The target is a DUF4936 domain-containing protein from unclassified Betaproteobacteria.

Target sequence: MNYYVYYKLDPQAVLVARSRINELFEKIQQQFGVQGRWMRRRDDPTTYMEVYEGVKDETAFEAVMATEGPAVAPNRRLERFVSA

Starting antibody Fv, numbered sequentially along each chain: VH: EVQLVESGAEVKKPGASVKVSCKASGYTLGYDLIHWVRQAPGQRLEWMGWIFPYSDLKKYSQKFQDRVTITRDTSASTAYMELSSLRSEDTAIYYCARLTYDESETSGINLFIVTWYWGQGTLVTVSS VL: QSALTQPASVSGSPGQSITISCTGTSSDVEYIGVLSWFQQHPGKAPKLMLYDVKYRASGVSSRFSGSKSGNTASLTISGLQAEDEADYYCSSVTKDSPFVFGGGTKLTVL

Predicted structure:
């Protein structure tokens, strides 16, 4: 399963969010063997996206995202994608 | 390489204002915060404020908020810090600094490496 | 007032380890995770050493390490060298400020 999580962050919140992204990415790699990516929308740099591809244990991953994700940003939208 | 080049040293009288410029070389000002930091001789670093150049959003230190104005001109890739009602205690080196985040992979983990680019510093001397 | 408190000075001999502390108030515990450490030699701009408590900036020796406990972060320098003699500043977000530097610590290598 491929996961795409997006939200908005005000510039003042980014310093904290980036630190928490590093911690989250360490945890996701340790528990699921998945390398996360964190991106900023070019035409609206207040919009951010987390990308996690090739997740095998969907139930465990979604539980971790529900408990740990809010520390990065509020109002998170999670999308699930498979290969076309 | 990205460089921050500040305007030259200035000598001011008490009660005057000073405006220090910070020109970004090698990129257009955009999505990274530009900080202003000062250091009086023999004293600690003091954070004055930052600007987010994309939206012109600013935050100021409580100590300086009544006297400091941070601005930018994105077409000139330049940020500015203006300090008004100067006193002898404002004699200091004034730095601009860019805080940026670069992606780096370590042991299969993408970490956001923090990089600080500093201007060379601008000496402002306030003398009666 | 939310300030980051550092000792005014610390000293050590070449080859030893030293630790510099940076303490926020009890209300700053949630922000300590973004704490950075800067080294400053006389007449130079500050240099980033560590960010997010424990991560080394590019090109920084593994002799520099960081940790946290509660509202206190610590910078440890092992195998102390003459070149490590400098002023050291922590920086973070606090409850009351979007950015602040600690008061600074002068490290003397004897």

Every structure and binding effect described here is computed, not measured.

## Heavy-chain Leu57 with light-chain Tyr51

The starting antibody is the first parent sequence. In its CDR-H2, heavy-chain Leu57 packs against the target's Pro11, while light-chain Tyr51, a framework residue, only grazes the target's Asn22. What happens when heavy-chain p.Leu57Tyr and light-chain p.Tyr51Phe are made together?

The design is predicted to bind more weakly, so the parent sequence stays. Yet Tyr57 keeps Pro11 and adds a hydrogen bond to the target's Gln12, and Phe51 remains a marginal neighbor. Elsewhere, heavy-chain Ile109 loses its packing on the target's Phe25, which may contribute, but the contacts don't settle the cause.

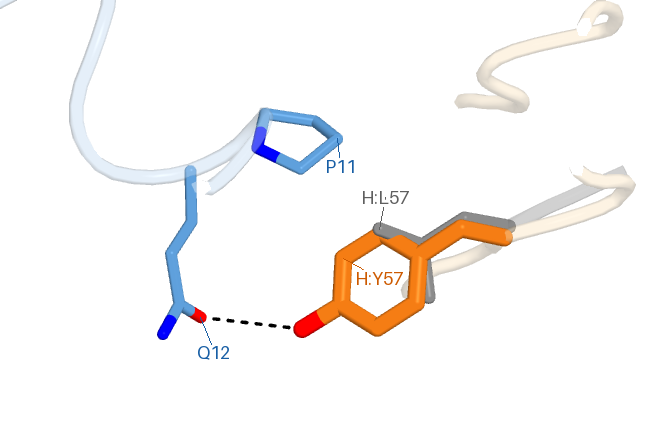
Heavy-chain p.Leu57Tyr, with the old side chain in gray, the new one in orange and the target's Pro11 and Gln12 in blue. Dashes in these pictures mark polar contacts in a single prediction; only those that persist from model to model count as bonds in the text.

## Heavy-chain Glu105 with light-chain Val93

Two peripheral residues change next. Heavy-chain Glu105, in CDR-H3, lies at the edge of the target's Gln35; light-chain Val93, in CDR-L3, makes slight contact with the target's Leu15. How much can heavy-chain p.Glu105Asp and light-chain p.Val93Ala matter, when each merely shortens a side chain?

A great deal, by this prediction: the pair is predicted to destabilize the complex strongly, and the parent sequence is kept. The model does not place the new interface reliably, so no contacts explain the loss or divide it between the two replacements.

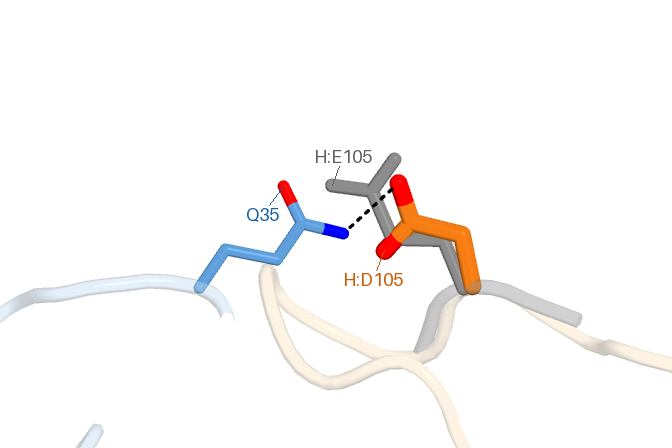
Heavy-chain p.Glu105Asp beside the target's Gln35.

## Heavy-chain Phe52 with light-chain Tyr31

Heavy-chain Phe52, in CDR-H2, packs against two target prolines, Pro11 and Pro45. Light-chain Tyr31, in CDR-L1, just reaches the target's Val16. Would polar side chains serve here, as heavy-chain p.Phe52Asn and light-chain p.Tyr31Lys?

This design is predicted to bind far more weakly, and the parent sequence remains unchanged. Its binding arrangement can't be modelled with confidence. One likely factor is that asparagine, small and polar, is a poor substitute for an aromatic ring against prolines, though the lysine may share the blame.

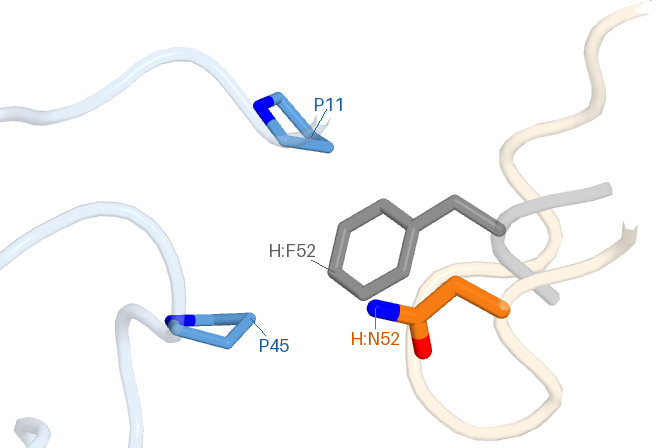
Heavy-chain p.Phe52Asn near the target's Pro11 and Pro45.

## Light-chain Asp52 to serine

Light-chain Asp52, in CDR-L2, packs on the target's Ser19. Can the smaller, uncharged serine do the same job in p.Asp52Ser?

It does keep the packing on Ser19, and light-chain Tyr55 even gains contact with the target's Asn22. Still, the replacement is predicted to destabilize the complex, and the parent sequence carries on. Since the packing survives, the missing negative charge is a plausible cause, with the target's basic Arg18 next to Ser19 in sequence.

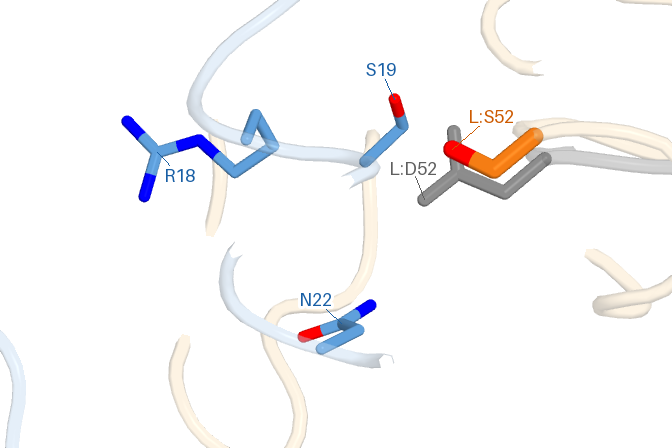
Light-chain p.Asp52Ser with the target's Arg18, Ser19 and Asn22.

## Heavy-chain Gly108 to alanine

In CDR-H3, heavy-chain Gly108 lies at the margin of the target's Gln29 and Gln35. Does one extra methyl group, in p.Gly108Ala, make any difference there?

The design is predicted to bind more weakly, leaving the parent sequence in place. Ala108 touches the same two glutamines just as lightly, but its surroundings change. Heavy-chain Phe52 gains the target's Thr46, Phe112 gains Phe25, and Glu103 forms a salt bridge with Arg37. Against that, Tyr54 loses its hydrogen bond to the backbone of the target's Asp43, and Ile109 loses Phe25 and Gln29. Perhaps the added bulk disturbs the loop.

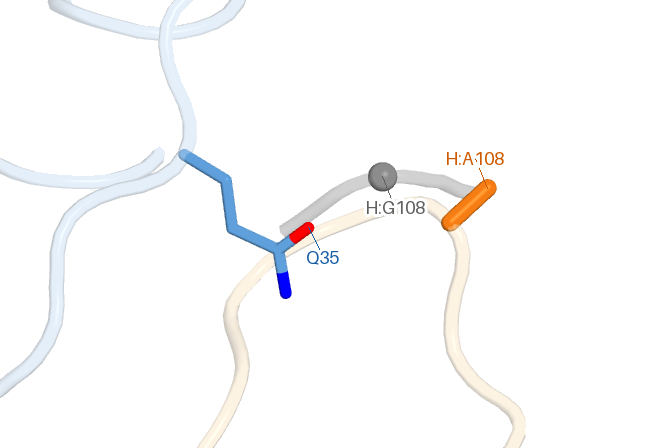
Heavy-chain p.Gly108Ala near the target's Gln35.

## Heavy-chain Tyr101 with heavy-chain Asn110

Both residues belong to CDR-H3. Tyr101 packs on the target's Arg18; Asn110 packs on and hydrogen-bonds to Gln35, and its side chain also bonds to the backbone of Gly36. What if one becomes acidic and the other greasy, through p.Tyr101Asp and p.Asn110Met?

Together they are predicted to destabilize the complex severely, so the parent sequence is retained. No reliable new contacts can be read from the model. Methionine's side chain can't replace asparagine's hydrogen bonds, which probably hurts, but the effect of Asp101 can't be separated.

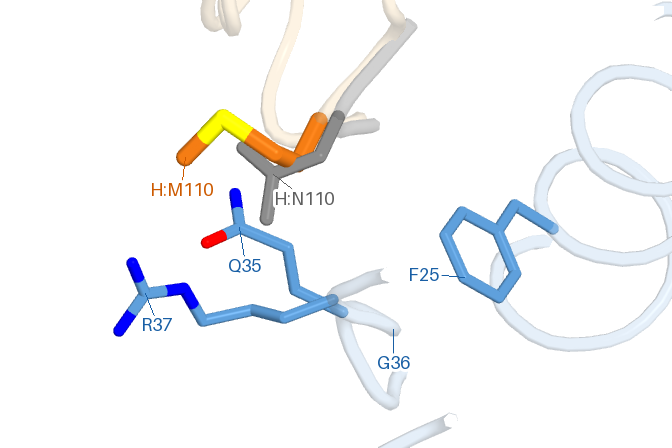
Heavy-chain p.Asn110Met with the target's Phe25, Gln35, Gly36 and Arg37.

## Light-chain Tyr55 to arginine

Light-chain Tyr55, in CDR-L2, hydrogen-bonds to the target's Glu26. What would a long, positively charged side chain do in its place, as p.Tyr55Arg?

This design is predicted to bind far more tightly and becomes the parent sequence. Arg55 forms a salt bridge with Glu26, and the pairing of opposite charges likely accounts for much of the gain. It comes despite the loss of a hydrogen bond from the backbone of light-chain Gly33 to the target's Ser19.

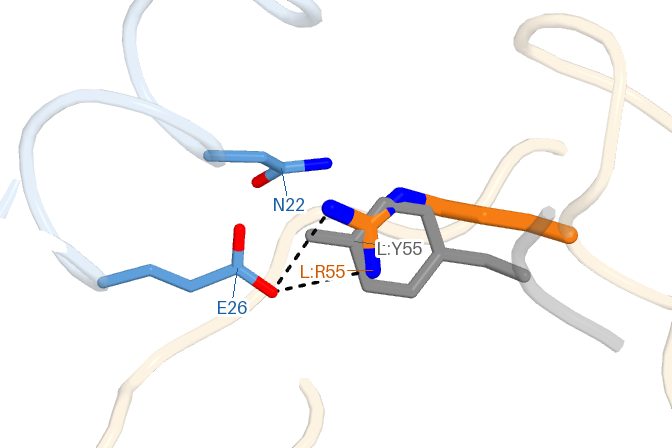
Light-chain p.Tyr55Arg with the target's Asn22 and Glu26.

## Light-chain Asp52 to glutamine

In the new parent sequence, light-chain Asp52 forms a salt bridge with the target's Arg18, and both hydrogen-bonds to and packs on Ser19. Could glutamine, longer and neutral but still polar, hold this spot in p.Asp52Gln?

The replacement is predicted to destabilize the complex strongly; the parent sequence with Arg55 stands. Gln52 packs on Ser19 and finds a hydrogen bond to Asn22, and Gly33 regains its bond to Ser19. Without a charge, however, glutamine cannot form the salt bridge to Arg18, a probable reason for the loss. Several heavy-chain contacts also go, including Tyr101 on the target's Val14.

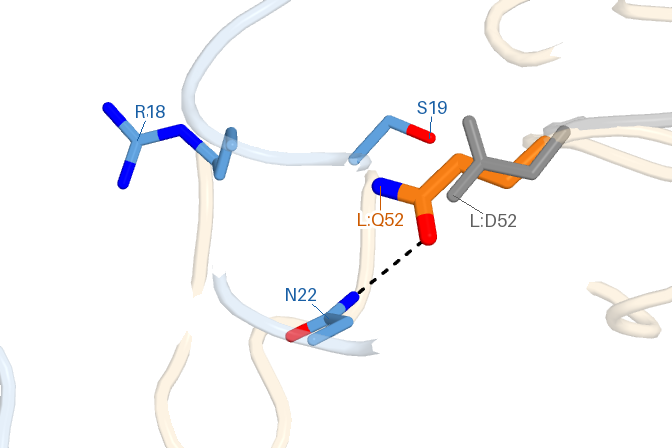
Light-chain p.Asp52Gln with the target's Arg18, Ser19 and Asn22.

## Heavy-chain Leu99 with light-chain Arg55

Heavy-chain Leu99, in CDR-H3, brushes the target's Leu15, while light-chain Arg55 holds its salt bridge with Glu26. Is an aromatic ring at position 55 a fair exchange, when light-chain p.Arg55Phe is combined with heavy-chain p.Leu99Met?

The pair is predicted to bind far more weakly, and the parent sequence is not replaced. Met99 touches Leu15 as lightly as before, but Phe55 has no lasting contact with the target. Losing the charge that pairs with Glu26 is the likely problem, although the two replacements are not tested apart here. New contacts elsewhere, such as a hydrogen bond from heavy-chain Trp50 to Gln12, do not compensate.

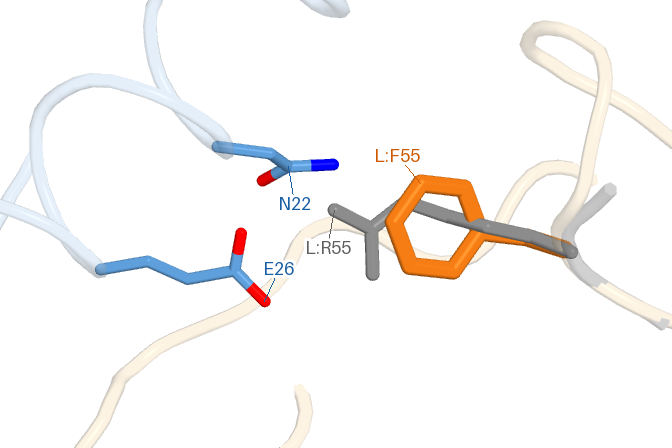
Light-chain p.Arg55Phe with the target's Asn22 and Glu26.

## Heavy-chain Phe52 to leucine

Heavy-chain Phe52 still packs on the target's Pro11 and Pro45. Is a greasy side chain enough without the ring, as in p.Phe52Leu?

Leucine is predicted to destabilize the complex, and the parent sequence stays as it is. Leu52 holds on to Pro11 but lets go of Pro45, as might be expected of a smaller side chain. Nearby, heavy-chain Asp32 loses its salt bridge with the target's Arg40, and Tyr54 its hydrogen bond to the backbone of Asp43.

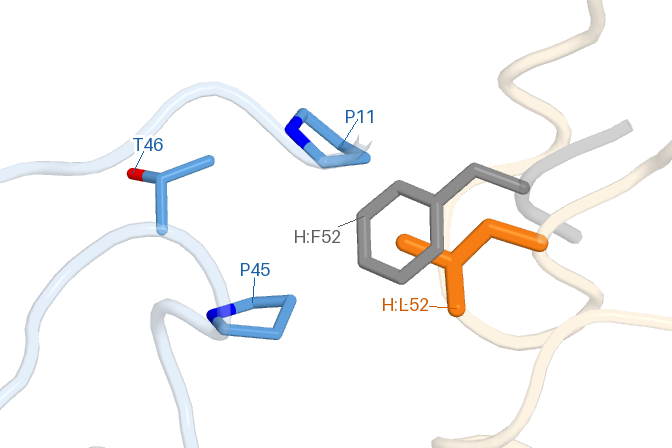
Heavy-chain p.Phe52Leu with the target's Pro11, Pro45 and Thr46.

## Heavy-chain Tyr31 with heavy-chain Tyr101

Tyr31, in CDR-H1, packs on the target's Arg40 and Pro45, bonds through its own backbone to Arg40, and reaches the backbone of Arg42 with its side chain. Tyr101 packs on Val14 and Arg18. Might an acid suit the arginines, in p.Tyr31Asp, while p.Tyr101Phe keeps a ring in CDR-H3?

The combination is predicted to bind more weakly, so the parent sequence holds. Asp31 makes only fleeting contact with Arg40 and no salt bridge; losing tyrosine's broad ring probably costs packing. Phe101 keeps Arg18 but trades Val14 for Leu15. Asp32 also loses its salt bridge with Arg40, and the shares of the two replacements are unknown.

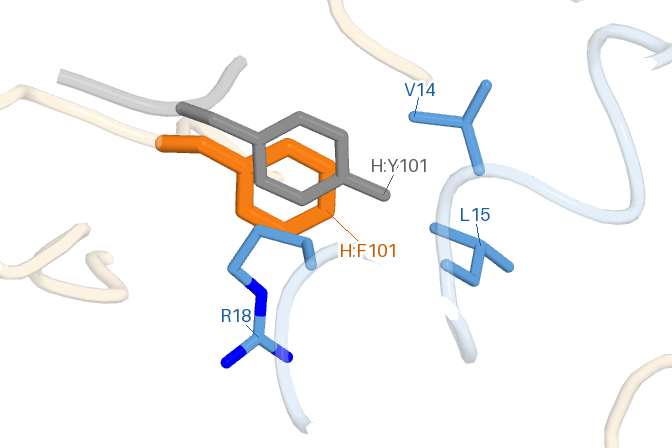
Heavy-chain p.Tyr101Phe with the target's Val14, Leu15 and Arg18.

## Heavy-chain Tyr31 with heavy-chain Ile109

What if Tyr31 loses only its hydroxyl, in p.Tyr31Phe, while Ile109 in CDR-H3, which packs on the target's Phe25, Glu26 and Gln29, becomes a smaller, more polar residue in p.Ile109Thr?

This design is predicted to destabilize the complex greatly, and the parent sequence is unchanged. Phe31 keeps its backbone bond to Arg40 and its packing on Pro45, but not the bond to Arg42. Thr109 has no stable contact at all, so lost hydrophobic packing there is a reasonable suspicion, not an isolated cause.

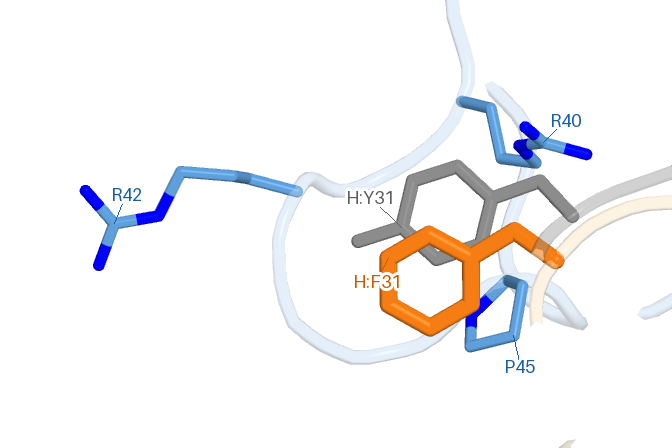
Heavy-chain p.Tyr31Phe with the target's Arg40, Arg42 and Pro45.

## Heavy-chain Phe52 with heavy-chain Phe112

Phe52 covers Pro11 and Pro45; Phe112, in CDR-H3, packs on the target's Arg18, Ile21 and Trp38 and bonds through its backbone to Asn22. Is there room for a larger ring at both, with p.Phe52Trp and p.Phe112Trp?

The pair is predicted to bind more tightly and becomes the parent sequence. Trp52 keeps both prolines and adds Thr46, whereas Trp112 keeps all but Ile21. The larger aromatic surface at position 52 may help, but the gain belongs to the pair. It has a price: Tyr31 loses its hydrogen bonds to Arg40 and Arg42, and Asp32 its salt bridge with Arg40.

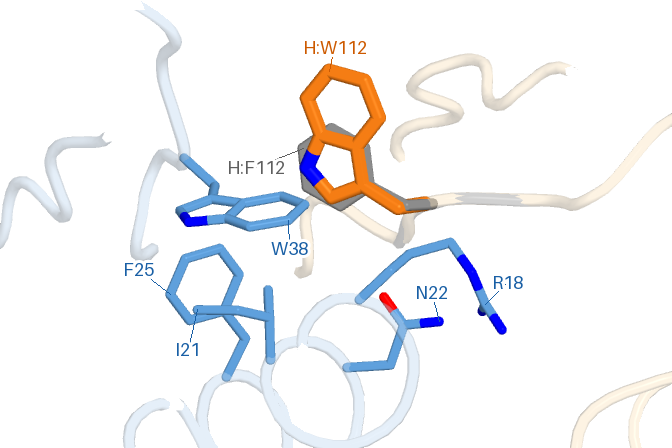
Heavy-chain p.Phe112Trp with the target's Arg18, Ile21, Asn22, Phe25 and Trp38.

## Light-chain Arg55 to leucine

Arg55 keeps its salt bridge with Glu26 in the new parent sequence. What does an uncharged, hydrophobic side chain offer instead, as p.Arg55Leu?

Very little, it appears: the replacement is predicted to bind far more weakly, and the parent sequence remains. Leu55 just skims Asn22 and, having no charge, cannot pair with Glu26, which probably explains much of the drop. Heavy-chain Leu111 also loses its packing on Glu26.

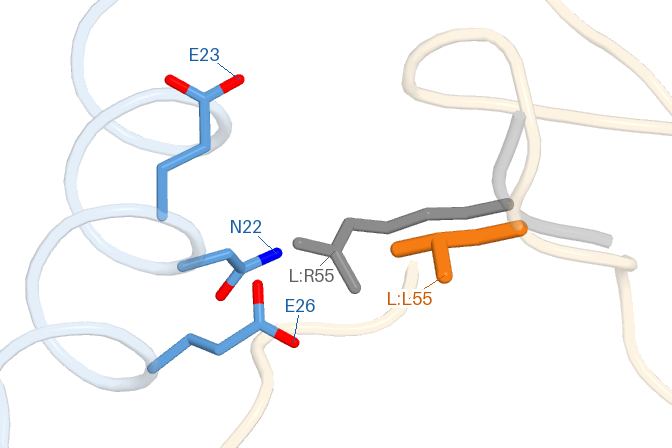
Light-chain p.Arg55Leu with the target's Asn22, Glu23 and Glu26.

## Light-chain Asp52 to glutamate

Asp52 pairs with Arg18 and hydrogen-bonds to Ser19. If charge is all that counts, should p.Asp52Glu be harmless?

It is predicted to destabilize the complex strongly, so the parent sequence is kept. Glu52 packs on Ser19 and Asn22 and hydrogen-bonds to Asn22, yet loses both the salt bridge to Arg18 and the bond to Ser19. The extra length likely suits this spot poorly, even with the charge preserved.

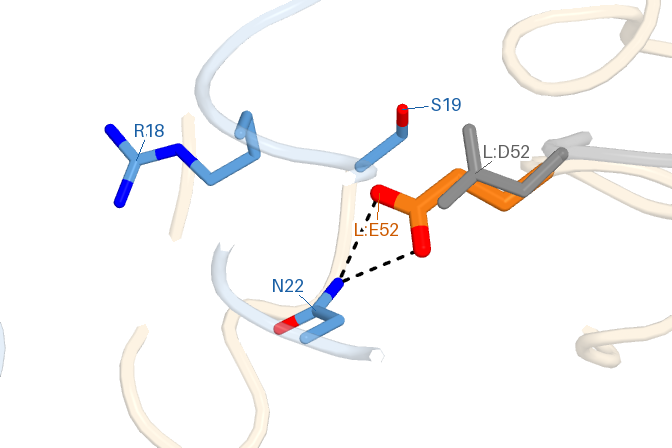
Light-chain p.Asp52Glu with the target's Arg18, Ser19 and Asn22.

## The overall best and what this target wants

The best design carries light-chain p.Tyr55Arg with heavy-chain p.Phe52Trp and p.Phe112Trp, and is predicted to bind far more tightly than the starting antibody.

Final antibody Fv: VH: EVQLVESGAEVKKPGASVKVSCKASGYTLGYDLIHWVRQAPGQRLEWMGWIWPYSDLKKYSQKFQDRVTITRDTSASTAYMELSSLRSEDTAIYYCARLTYDESETSGINLWIVTWYWGQGTLVTVSS VL: QSALTQPASVSGSPGQSITISCTGTSSDVEYIGVLSWFQQHPGKAPKLMLYDVKRRASGVSSRFSGSKSGNTASLTISGLQAEDEADYYCSSVTKDSPFVFGGGTKLTVL

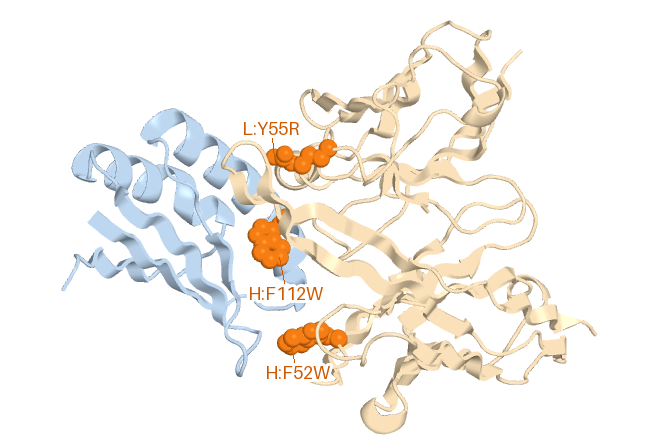
The whole final complex, with the target in pale blue, the binder in pale orange and the side chains that differ from the start as orange spheres.

The predictions favor matching charges precisely on the light chain. Position 55 wants arginine to pair with the target's Glu26; tyrosine is weaker, and leucine alone or phenylalanine in a pair fares far worse. Position 52 wants aspartate, which suits Arg18 and Ser19: serine, glutamine and glutamate all lose, so both charge and size seem to count.

On the heavy chain, position 52 favors a large aromatic side chain over Pro11 and Pro45. Leucine is weaker on its own, and asparagine fails in a pair. Tryptophan does well there, but only alongside Trp112, so neither earns separate credit.

Other lessons are more tentative. Keeping Tyr31, hydrophobic Ile109 and hydrogen-bonding Asn110 looks prudent, though their replacements are tested only in pairs. Gly108 is best left alone, as even alanine is predicted to weaken binding. What the predictions advise against is giving up the charge at light-chain 55, altering Asp52, or shrinking the aromatic at heavy-chain 52. They also warn that a new contact, such as the hydrogen bond from Tyr57 to Gln12, doesn't guarantee a tighter complex.